# Reading an antibody interface on a Methylobacterium HPt domain

The target is an HPt domain-containing protein from Methylobacterium, possibly just one domain of it. The binder is an antibody Fv, numbered sequentially along each chain.

Target: MVQDAPDRPAPPVYDSRTLEELEGIFGRTRLMDLLDRLKTEIGERLQAPVAERAALGQDAHTLLSVSGSLGFLDLSSRCSEVERACLQGADLTAPLAAARKSAATAVAAIRALQDRT

Starting binder: VH: QVQLVQSGAEVKKPGASVKVSCKASGYRSHNVYISWVRQAPGQGIEWMGWIKLYRGTTNYAQKVQGRVTMTTDRSTSTAYMDLRSLRSDDTAVYYCARERIELGKRGGFYLVIDVWGQGTTVTVSS VL: DVVMTQSPLSLPVTLGQPASISCRSSQSLLNSFGLNALNWFQQRPGQSPRRLIYKASSRASGVPDRFSGSGSGTDFTLKISRVEAEDVGFYYCMQVLRLPFTFGGGTKVEIK

The predicted pose of the binder on its target:
């Protein structure tokens, strides 16, 4: 029986250095508001059943920008994959499932960040 | 359309207090930051602090800390700035202005001041 | 505090001619996203300030295209390509990178 290579650490849900820099620029109150905005955008743009590919593609683009700017790079990457699939007319099942899973993890992390103080 | 409407002019004696109101209308955002600034006659514009309209969280400029209190009434969407122990050099036009953080088209956040109140003249004289 | 320096303090200009206003900051206004945290405001006589330019170069809604902003880091310029009578008043730059937010001393534009 052969063991696989050692586990690699899972990618972080967010880049803590990005959030520290944003707190330095805008202060904690504004940073918490931006994190609330990401939670709202996730609910409005990613949670609902897909009605149209063009609308989903636009929503995914918005989400990749908001999440990426807050340092939620996995979510940003998954939203980029959703946008690409929409533009190419590709199957949405796997990309959308991956984005929704990353978003659930991001929401939990945001709640934990907001509870620390 | 977003508007900020301020209370009317005030004439005060040194040592008194003044409370200026700023009512926000025409917008449903719950993330409304109101900055207060003042402009003394013949001088530039000085930032005094901000308040988050619906939560009441504040940040005061060091120069006025201890003499200013900013409060809100969320039921009327109104911000208040109370300046105490007035001196003649507090004579100024006081403005409220809405701050907003926006997202650039290529990502990245930036701060803008997009709407100004009409101003409230406060005169402090004996 | 970030010091904002405007020049000139007074700018008499002939109608239809260009005007140029300089704003310099004591430290870079680039934020961590590479965006300049600099706004320009116009204050006509007897009126409150109104937004002209944000992010150093982006025109606010309703601002005529004769207004333009340029520059980055510590050096910024507001230009009016052809001055009209309604452009008389004061112009201020404002940094919004670091508290306390600070303004330039203002530039009075007037028709000569």
């Amino acid at each position: 029986m052969v063991q696989d290579a050692p586990d690699r650490p899972a990618p972080p849900v967010y880049d803590s250095r990005t959030l520290e820099e944003l707190e330095g620029i805008f202060g904690r109150t504004r940073l918490m508001d931006l994190l609330d905005r990401l939670k709202t955008e996730i609910g409005e743009r990613l949670q609902a059943p897909v009605a149209e590919r063009a609308a989903l593609g636009q929503d995914a683009h918005t989400l990749l920008s908001v999440s990426g700017s807050l340092g939620f790079l996995d979510l940003s990457s998954r939203c980029s994959e959703v946008e690409r699939a929409c533009l190419q007319g590709a199957d949405l099942t796997a990309p959308l499932a991956a984005a929704r899973k990353s978003a659930a993890t991001a929401v939990a992390a945001i709640r934990a960040l907001q509870d620390r103080t | 359309q977003v508007q900020l409407v301020q209370s009317g002019a005030e004439v005060k004696k040194p040592g008194a207090s003044v409370k200026v109101s700023c009512k926000a209308s025409g917008y449903r955002s719950h993330n409304v930051y109101i900055s207060w600034v003042r402009q003394a006659p013949g001088q530039g514009i000085e930032w005094m602090g901000w308040i988050k309209l619906y939560r009441g969280t504040t940040n005061y400029a060091q120069k006025v800390q201890g003499r200013v209190t900013m409060t809100t009434d969320r039921s009327t969407s109104t911000a208040y700035m109370d300046l105490r122990s007035l001196r003649s050099d507090d004579t100024a036009v006081y403005y409220c202005a809405r701050e907003r953080i926006e997202l650039g088209k290529r990502g990245g956040f930036y701060l803008v001041i997009d709407v100004w109140g009409q101003g409230t003249t406060v005169t402090v004289s004996s | 505090d970030v010091v904002m320096t405007q020049s000139p303090l007074s700018l008499p200009v002939t109608l239809g001619q260009p005007a140029s206003i300089s704003c310099r900051s004591s430290q870079s206004l680039l934020n961590s996203f590479g965006l300049n945290a600099l706004n320009w405001f116009q204050q006509r006589p007897g009126q409150s300030p109104r937004r002209l330019i944000y992010k150093a170069s982006s025109r606010a809604s309703g601002v005529p295209d004769r207004f333009s902003g340029s520059g980055s880091g510590t050096d910024f310029t507001l230009k009016i390509s052809r001055v009209e009578a309604e452009d008389v008043g004061f112009y201020y730059c404002m940094q919004v990178l670091r508290l306390p937010f600070t303004f330039g001393g203002g530039t009075k534009v007037e028709i000569k």

The site is mostly helical. It includes the target's hydrophobic L22, I25, F26, L34, V66 and L70, charged E21, R30 and D33, and polar T29, S65 and S69.

Every structure here is computed, and every verdict on binding is scored from those models rather than measured. Each mutant is compared with the parent, the best design so far.

## Heavy-chain K105R

Q: Does heavy-chain K105R make the antibody bind better?

A: No, predicted binding stays about the same. Lysine and arginine both just graze target H61 from CDR-H3, so the change keeps the charge and adds no real contact. The parent stays.

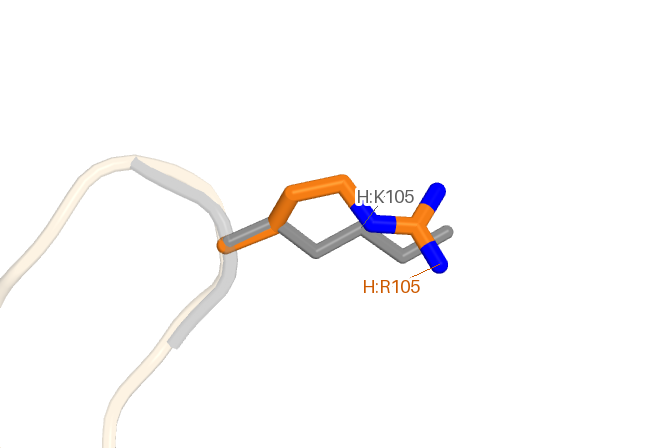
Heavy-chain K105R, with the old side chain gray and the new one orange; target residues are blue in these close-ups, but none is near enough here. Each close-up shows one of several predicted models, with close polar atoms joined by dashes; a bond that most other predictions lack is treated as absent in the text.

## Heavy-chain E99D

Q: Can we order heavy-chain E99D without worrying about losing binding?

A: Yes, binding is predicted to improve. Either acid in CDR-H3 forms a salt bridge with target R30. With aspartate, heavy-chain F109 gains target L22 and heavy-chain L111 gains target F26, while heavy-chain N31 and Y33 lose packing against target D33. The shorter side chain may let the loop settle against the hydrophobic patch. This mutant becomes the parent.

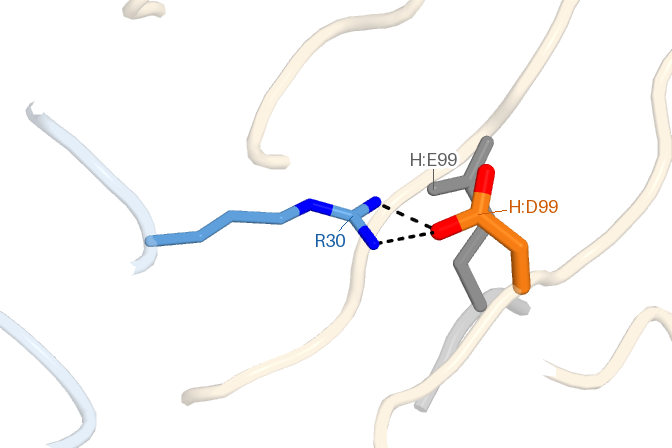
Heavy-chain E99D beside target R30.

## Light-chain A37L/L97Y

Q: Does light-chain A37L/L97Y retain, exceed or fall short of the parent's binding?

A: It far exceeds it in the prediction. In CDR-L1, leucine reaches target I25, where alanine has no steady contact. In CDR-L3, tyrosine gives up leucine's packing against I25 and only skims target E21, G24 and I25. Light-chain F33 also gains target T18, and light-chain L99 gains target F26. Better hydrophobic coverage is a plausible reason, though neither change is tested alone. Both carry forward.

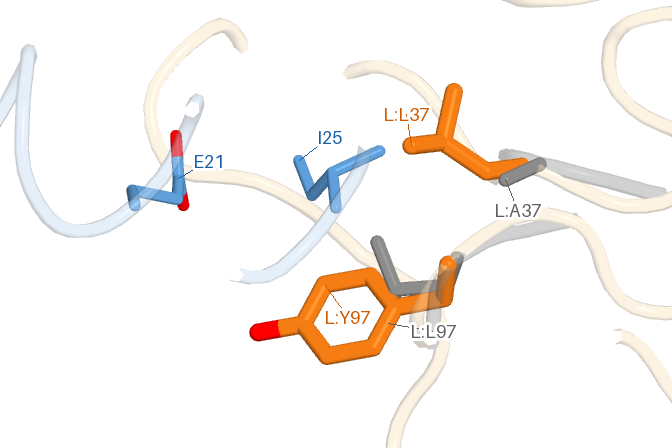
Light-chain A37L/L97Y with target E21 and I25.

## Light-chain V96T

Q: Which binds more strongly, light-chain V96T or the parent?

A: Neither; the models look equivalent. Valine and the similarly shaped threonine both sit in CDR-L3 at the fringe of target I25. A new backbone hydrogen bond between light-chain L99 and target G24 brings no evident benefit. We keep the parent.

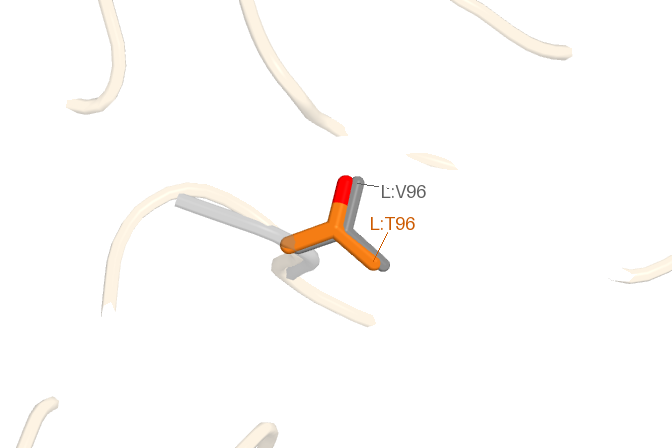
Light-chain V96T, with no target residue close enough to draw.

## Heavy-chain G104L/G107P

Q: Does heavy-chain G104L/G107P improve binding?

A: No, predicted binding is far worse. Both CDR-H3 glycines lie lightly against the target near S65. In the mutant, the leucine's backbone hydrogen-bonds to S65 and proline presses against target S65 and G68. But heavy-chain L103 loses target S65, heavy-chain W50 loses target T29, and light-chain L37 loses target I25. The loop may need glycine's backbone freedom to seat properly. Neither change is kept.

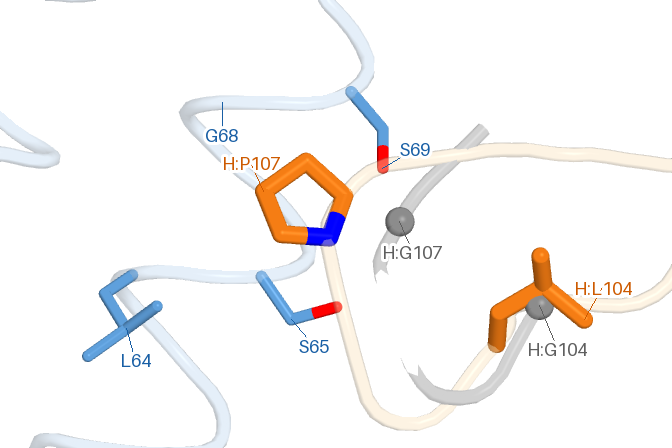
Heavy-chain G104L/G107P near target L64, S65, G68 and S69.

## Heavy-chain T57Y/L103W

Q: Can we order heavy-chain T57Y/L103W without risking binding?

A: No, binding is expected to drop sharply. In CDR-H2, tyrosine leans on target T29, which threonine only brushes, while heavy-chain W50 loses T29. In CDR-H3, tryptophan keeps leucine's contacts with target S65 and V66, reaches target R37 and hydrogen-bonds to S65. The added bulk may disturb the fit, but the contacts give no clear cause. The parent stands.

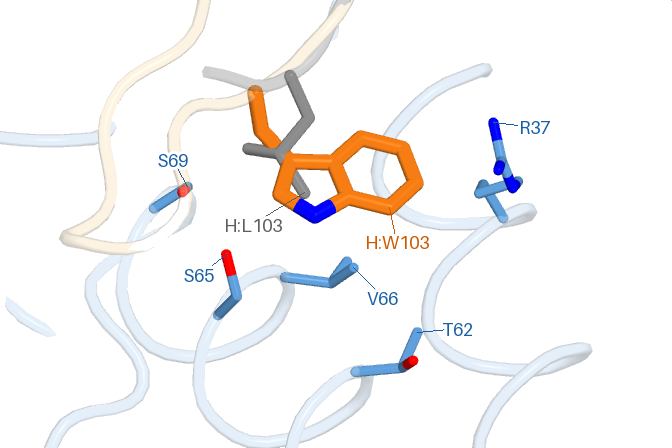
Heavy-chain L103W among target R37, T62, S65, V66 and S69.

## Light-chain S32K

Q: Does light-chain S32K match, exceed or fall short of the parent?

A: It falls short in the prediction. This CDR-L1 serine hydrogen-bonds to target E21 through both backbone and side chain. Lysine substitutes a salt bridge with E21 and a hydrogen bond to target T18. Meanwhile, packing disappears between light-chain F33 and target T18, light-chain L37 and target I25, and heavy-chain L111 and target F26. An exposed charge pair probably cannot repay that loss. Serine stays.

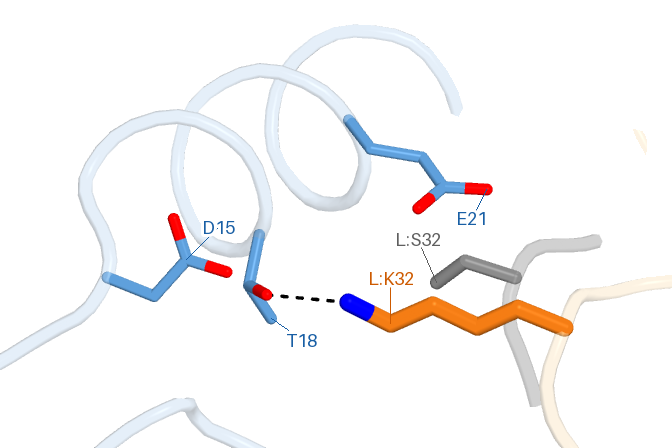
Light-chain S32K near target D15, T18 and E21.

## Heavy-chain G104L and light-chain L37A

Q: How does heavy-chain G104L with light-chain L37A rank against the parent?

A: The parent is predicted to bind much more strongly. Heavy-chain L104, like glycine, hardly meets target S65. Light-chain A37 gives up leucine's contact with target I25, and light-chain F33 loses target T18. Uncovering I25 is a plausible cost, but G104L has now appeared in two much weaker mutants and could also be responsible. We keep neither.

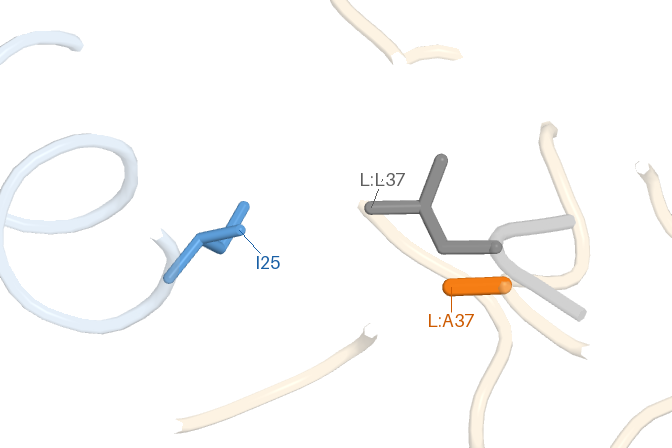
Light-chain L37A opposite target I25.

## Heavy-chain D99W and light-chain L99I

Q: Does heavy-chain D99W with light-chain L99I bind better?

A: No, it is predicted to bind far worse. Tryptophan abolishes the salt bridge to target R30 and finds no steady contact. Isoleucine trades leucine's target F26 contact for target I25 and a backbone hydrogen bond with target G24. The pose shifts, heavy-chain Y33 loses its hydrogen bond to target D33, and heavy-chain K52 approaches the like-charged R30. Leaving R30 without its acid is the likeliest explanation. The parent remains.

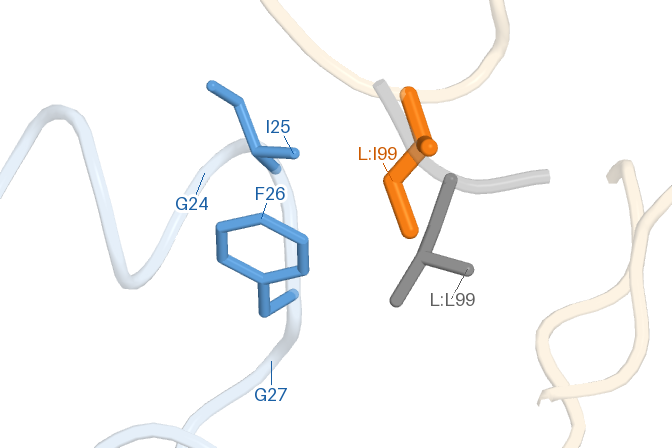
Light-chain L99I beside target G24, I25, F26 and G27.

## Heavy-chain L103F and light-chain Y97M

Q: Can we safely order heavy-chain L103F with light-chain Y97M?

A: No, predicted binding drops steeply. Phenylalanine keeps leucine's contact with target V66 but loses target S65. Methionine rests against target E21, replacing tyrosine's loose contact with target E21, G24 and I25. These modest differences do not explain so large a drop. Both changes are set aside.

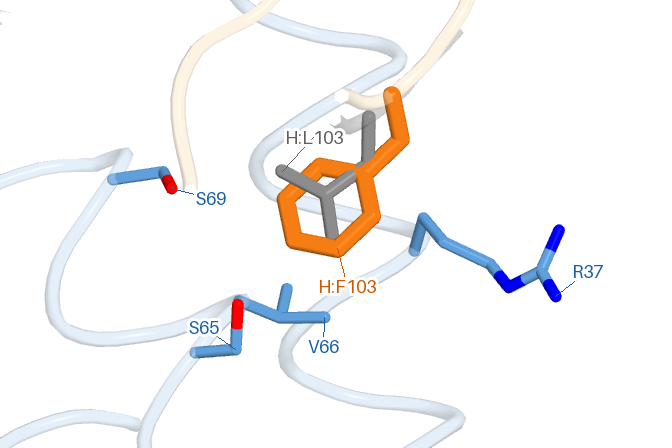
Heavy-chain L103F near target R37, S65, V66 and S69.

## Light-chain N31T/L99Y

Q: Does light-chain N31T/L99Y retain, exceed or fall short of the parent's binding?

A: It is predicted to exceed it. In CDR-L1, threonine grazes target E21 and I25 just as asparagine does. In CDR-L3, tyrosine keeps leucine's packing against target F26 and adds a hydrogen bond to its backbone. Light-chain Y97 settles against target I25, while heavy-chain W50 loses target R30. The new contacts may help, but either change could be responsible. This mutant is the new parent.

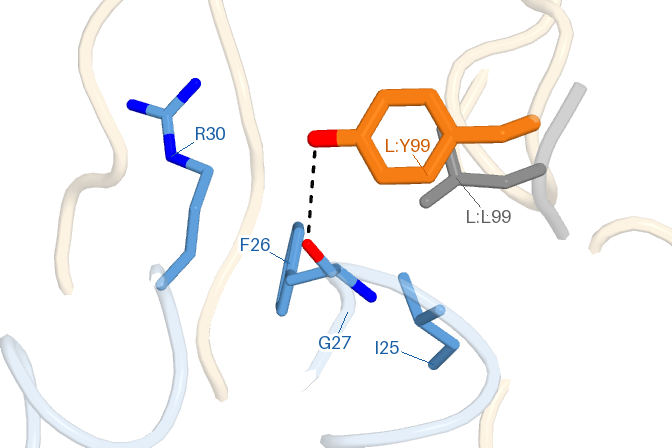
Light-chain L99Y with target I25, F26, G27 and R30.

## Light-chain Y99E

Q: Which is the stronger binder, light-chain Y99E or the parent?

A: Neither; predicted binding is about equal. Glutamate loses tyrosine's packing and hydrogen bond at target F26 and only skirts target I25, F26 and R30. Heavy-chain L111 also loses F26, while heavy-chain W50 regains R30. So the tyrosine's contacts appear dispensable, or are offset, perhaps by attraction to R30. The parent keeps its tyrosine.

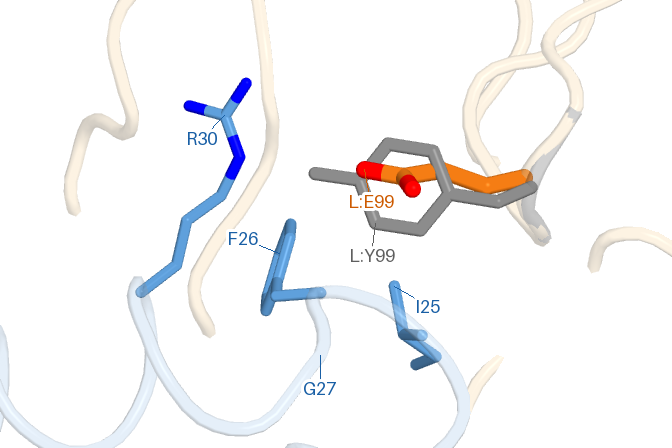
Light-chain Y99E near target I25, F26, G27 and R30.

## Heavy-chain L103D and light-chain Y99L

Q: Does heavy-chain L103D with light-chain Y99L raise binding?

A: No, it binds worse in the prediction. Aspartate hydrogen-bonds to target S65, S69 and the V66 backbone, but loses leucine's packing against V66. Light-chain L99 lacks tyrosine's hydrogen bond and only brushes target G24 through G27. Stripping water from a charged group may cost more than its new bonds return, though the light-chain change could contribute. Neither carries forward.

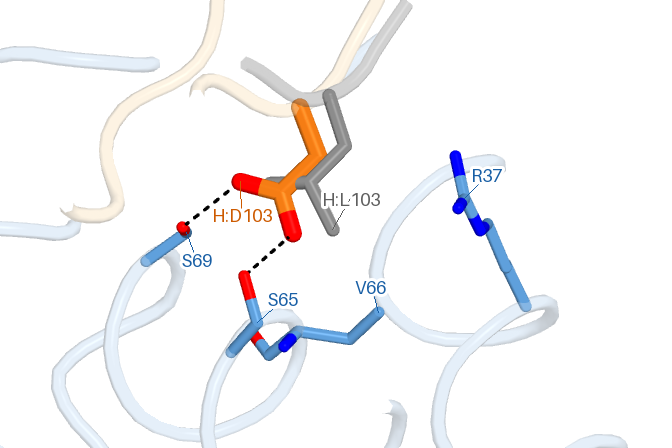
Heavy-chain L103D among target R37, S65, V66 and S69.

## Heavy-chain Y33F/G108P

Q: Can we order heavy-chain Y33F/G108P and count on keeping binding?

A: No, a large loss is predicted. In CDR-H1, phenylalanine keeps target R30 but loses tyrosine's contacts with target T29 and D33, including the hydrogen bond to D33. In CDR-H3, proline, which has no backbone NH, loses glycine's hydrogen bond to target S69. Light-chain F33 also leaves target G68 and S69, and heavy-chain F109 leaves target L22. Either lost bond could matter. The parent is unchanged.

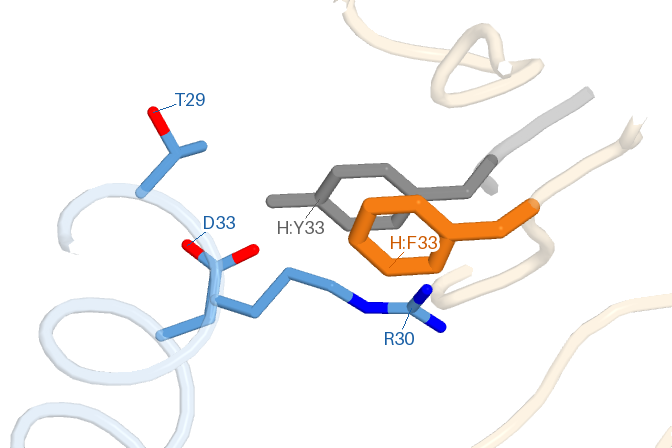
Heavy-chain Y33F facing target T29, R30 and D33.

## What this target wants

The best design combines heavy-chain E99D with light-chain N31T/A37L/L97Y/L99Y. It is predicted to bind far better than the start, with a confidently modelled interface.

Final binder: VH: QVQLVQSGAEVKKPGASVKVSCKASGYRSHNVYISWVRQAPGQGIEWMGWIKLYRGTTNYAQKVQGRVTMTTDRSTSTAYMDLRSLRSDDTAVYYCARDRIELGKRGGFYLVIDVWGQGTTVTVSS VL: DVVMTQSPLSLPVTLGQPASISCRSSQSLLTSFGLNLLNWFQQRPGQSPRRLIYKASSRASGVPDRFSGSGSGTDFTLKISRVEAEDVGFYYCMQVYRYPFTFGGGTKVEIK

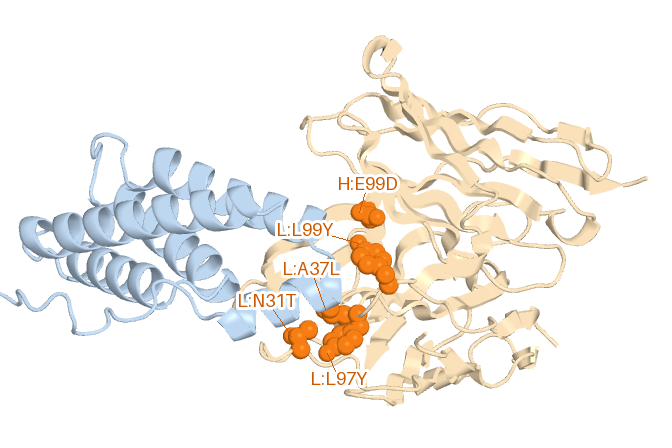
The final complex, with the target pale blue, the binder pale orange and the changed side chains as orange spheres.

The predictions favor hydrophobic cover over the target's L22, I25, F26, L34 and L70. Heavy-chain I101, F109 and L111 and light-chain L37 and Y97 provide it, with light-chain F33 alongside at target T18, G68 and S69.

At the polar positions, they favor a short acid at heavy-chain 99 for target R30 and a small serine at light-chain 32 for target E21. Heavy-chain Y33 and K52 supply a hydroxyl and a positive charge for target D33. Light-chain 99 accepts tyrosine or glutamate, and conservative changes at heavy-chain 105 and light-chain 96 make little difference.

They favor keeping leucine at heavy-chain 103, against target S65 and V66, and glycines at heavy-chain 104, 107 and 108, although those positions are only tested in paired changes. Avoid leaving target R30 unpaired, stiffening CDR-H3, or trading hydrophobic packing for extra polar contacts.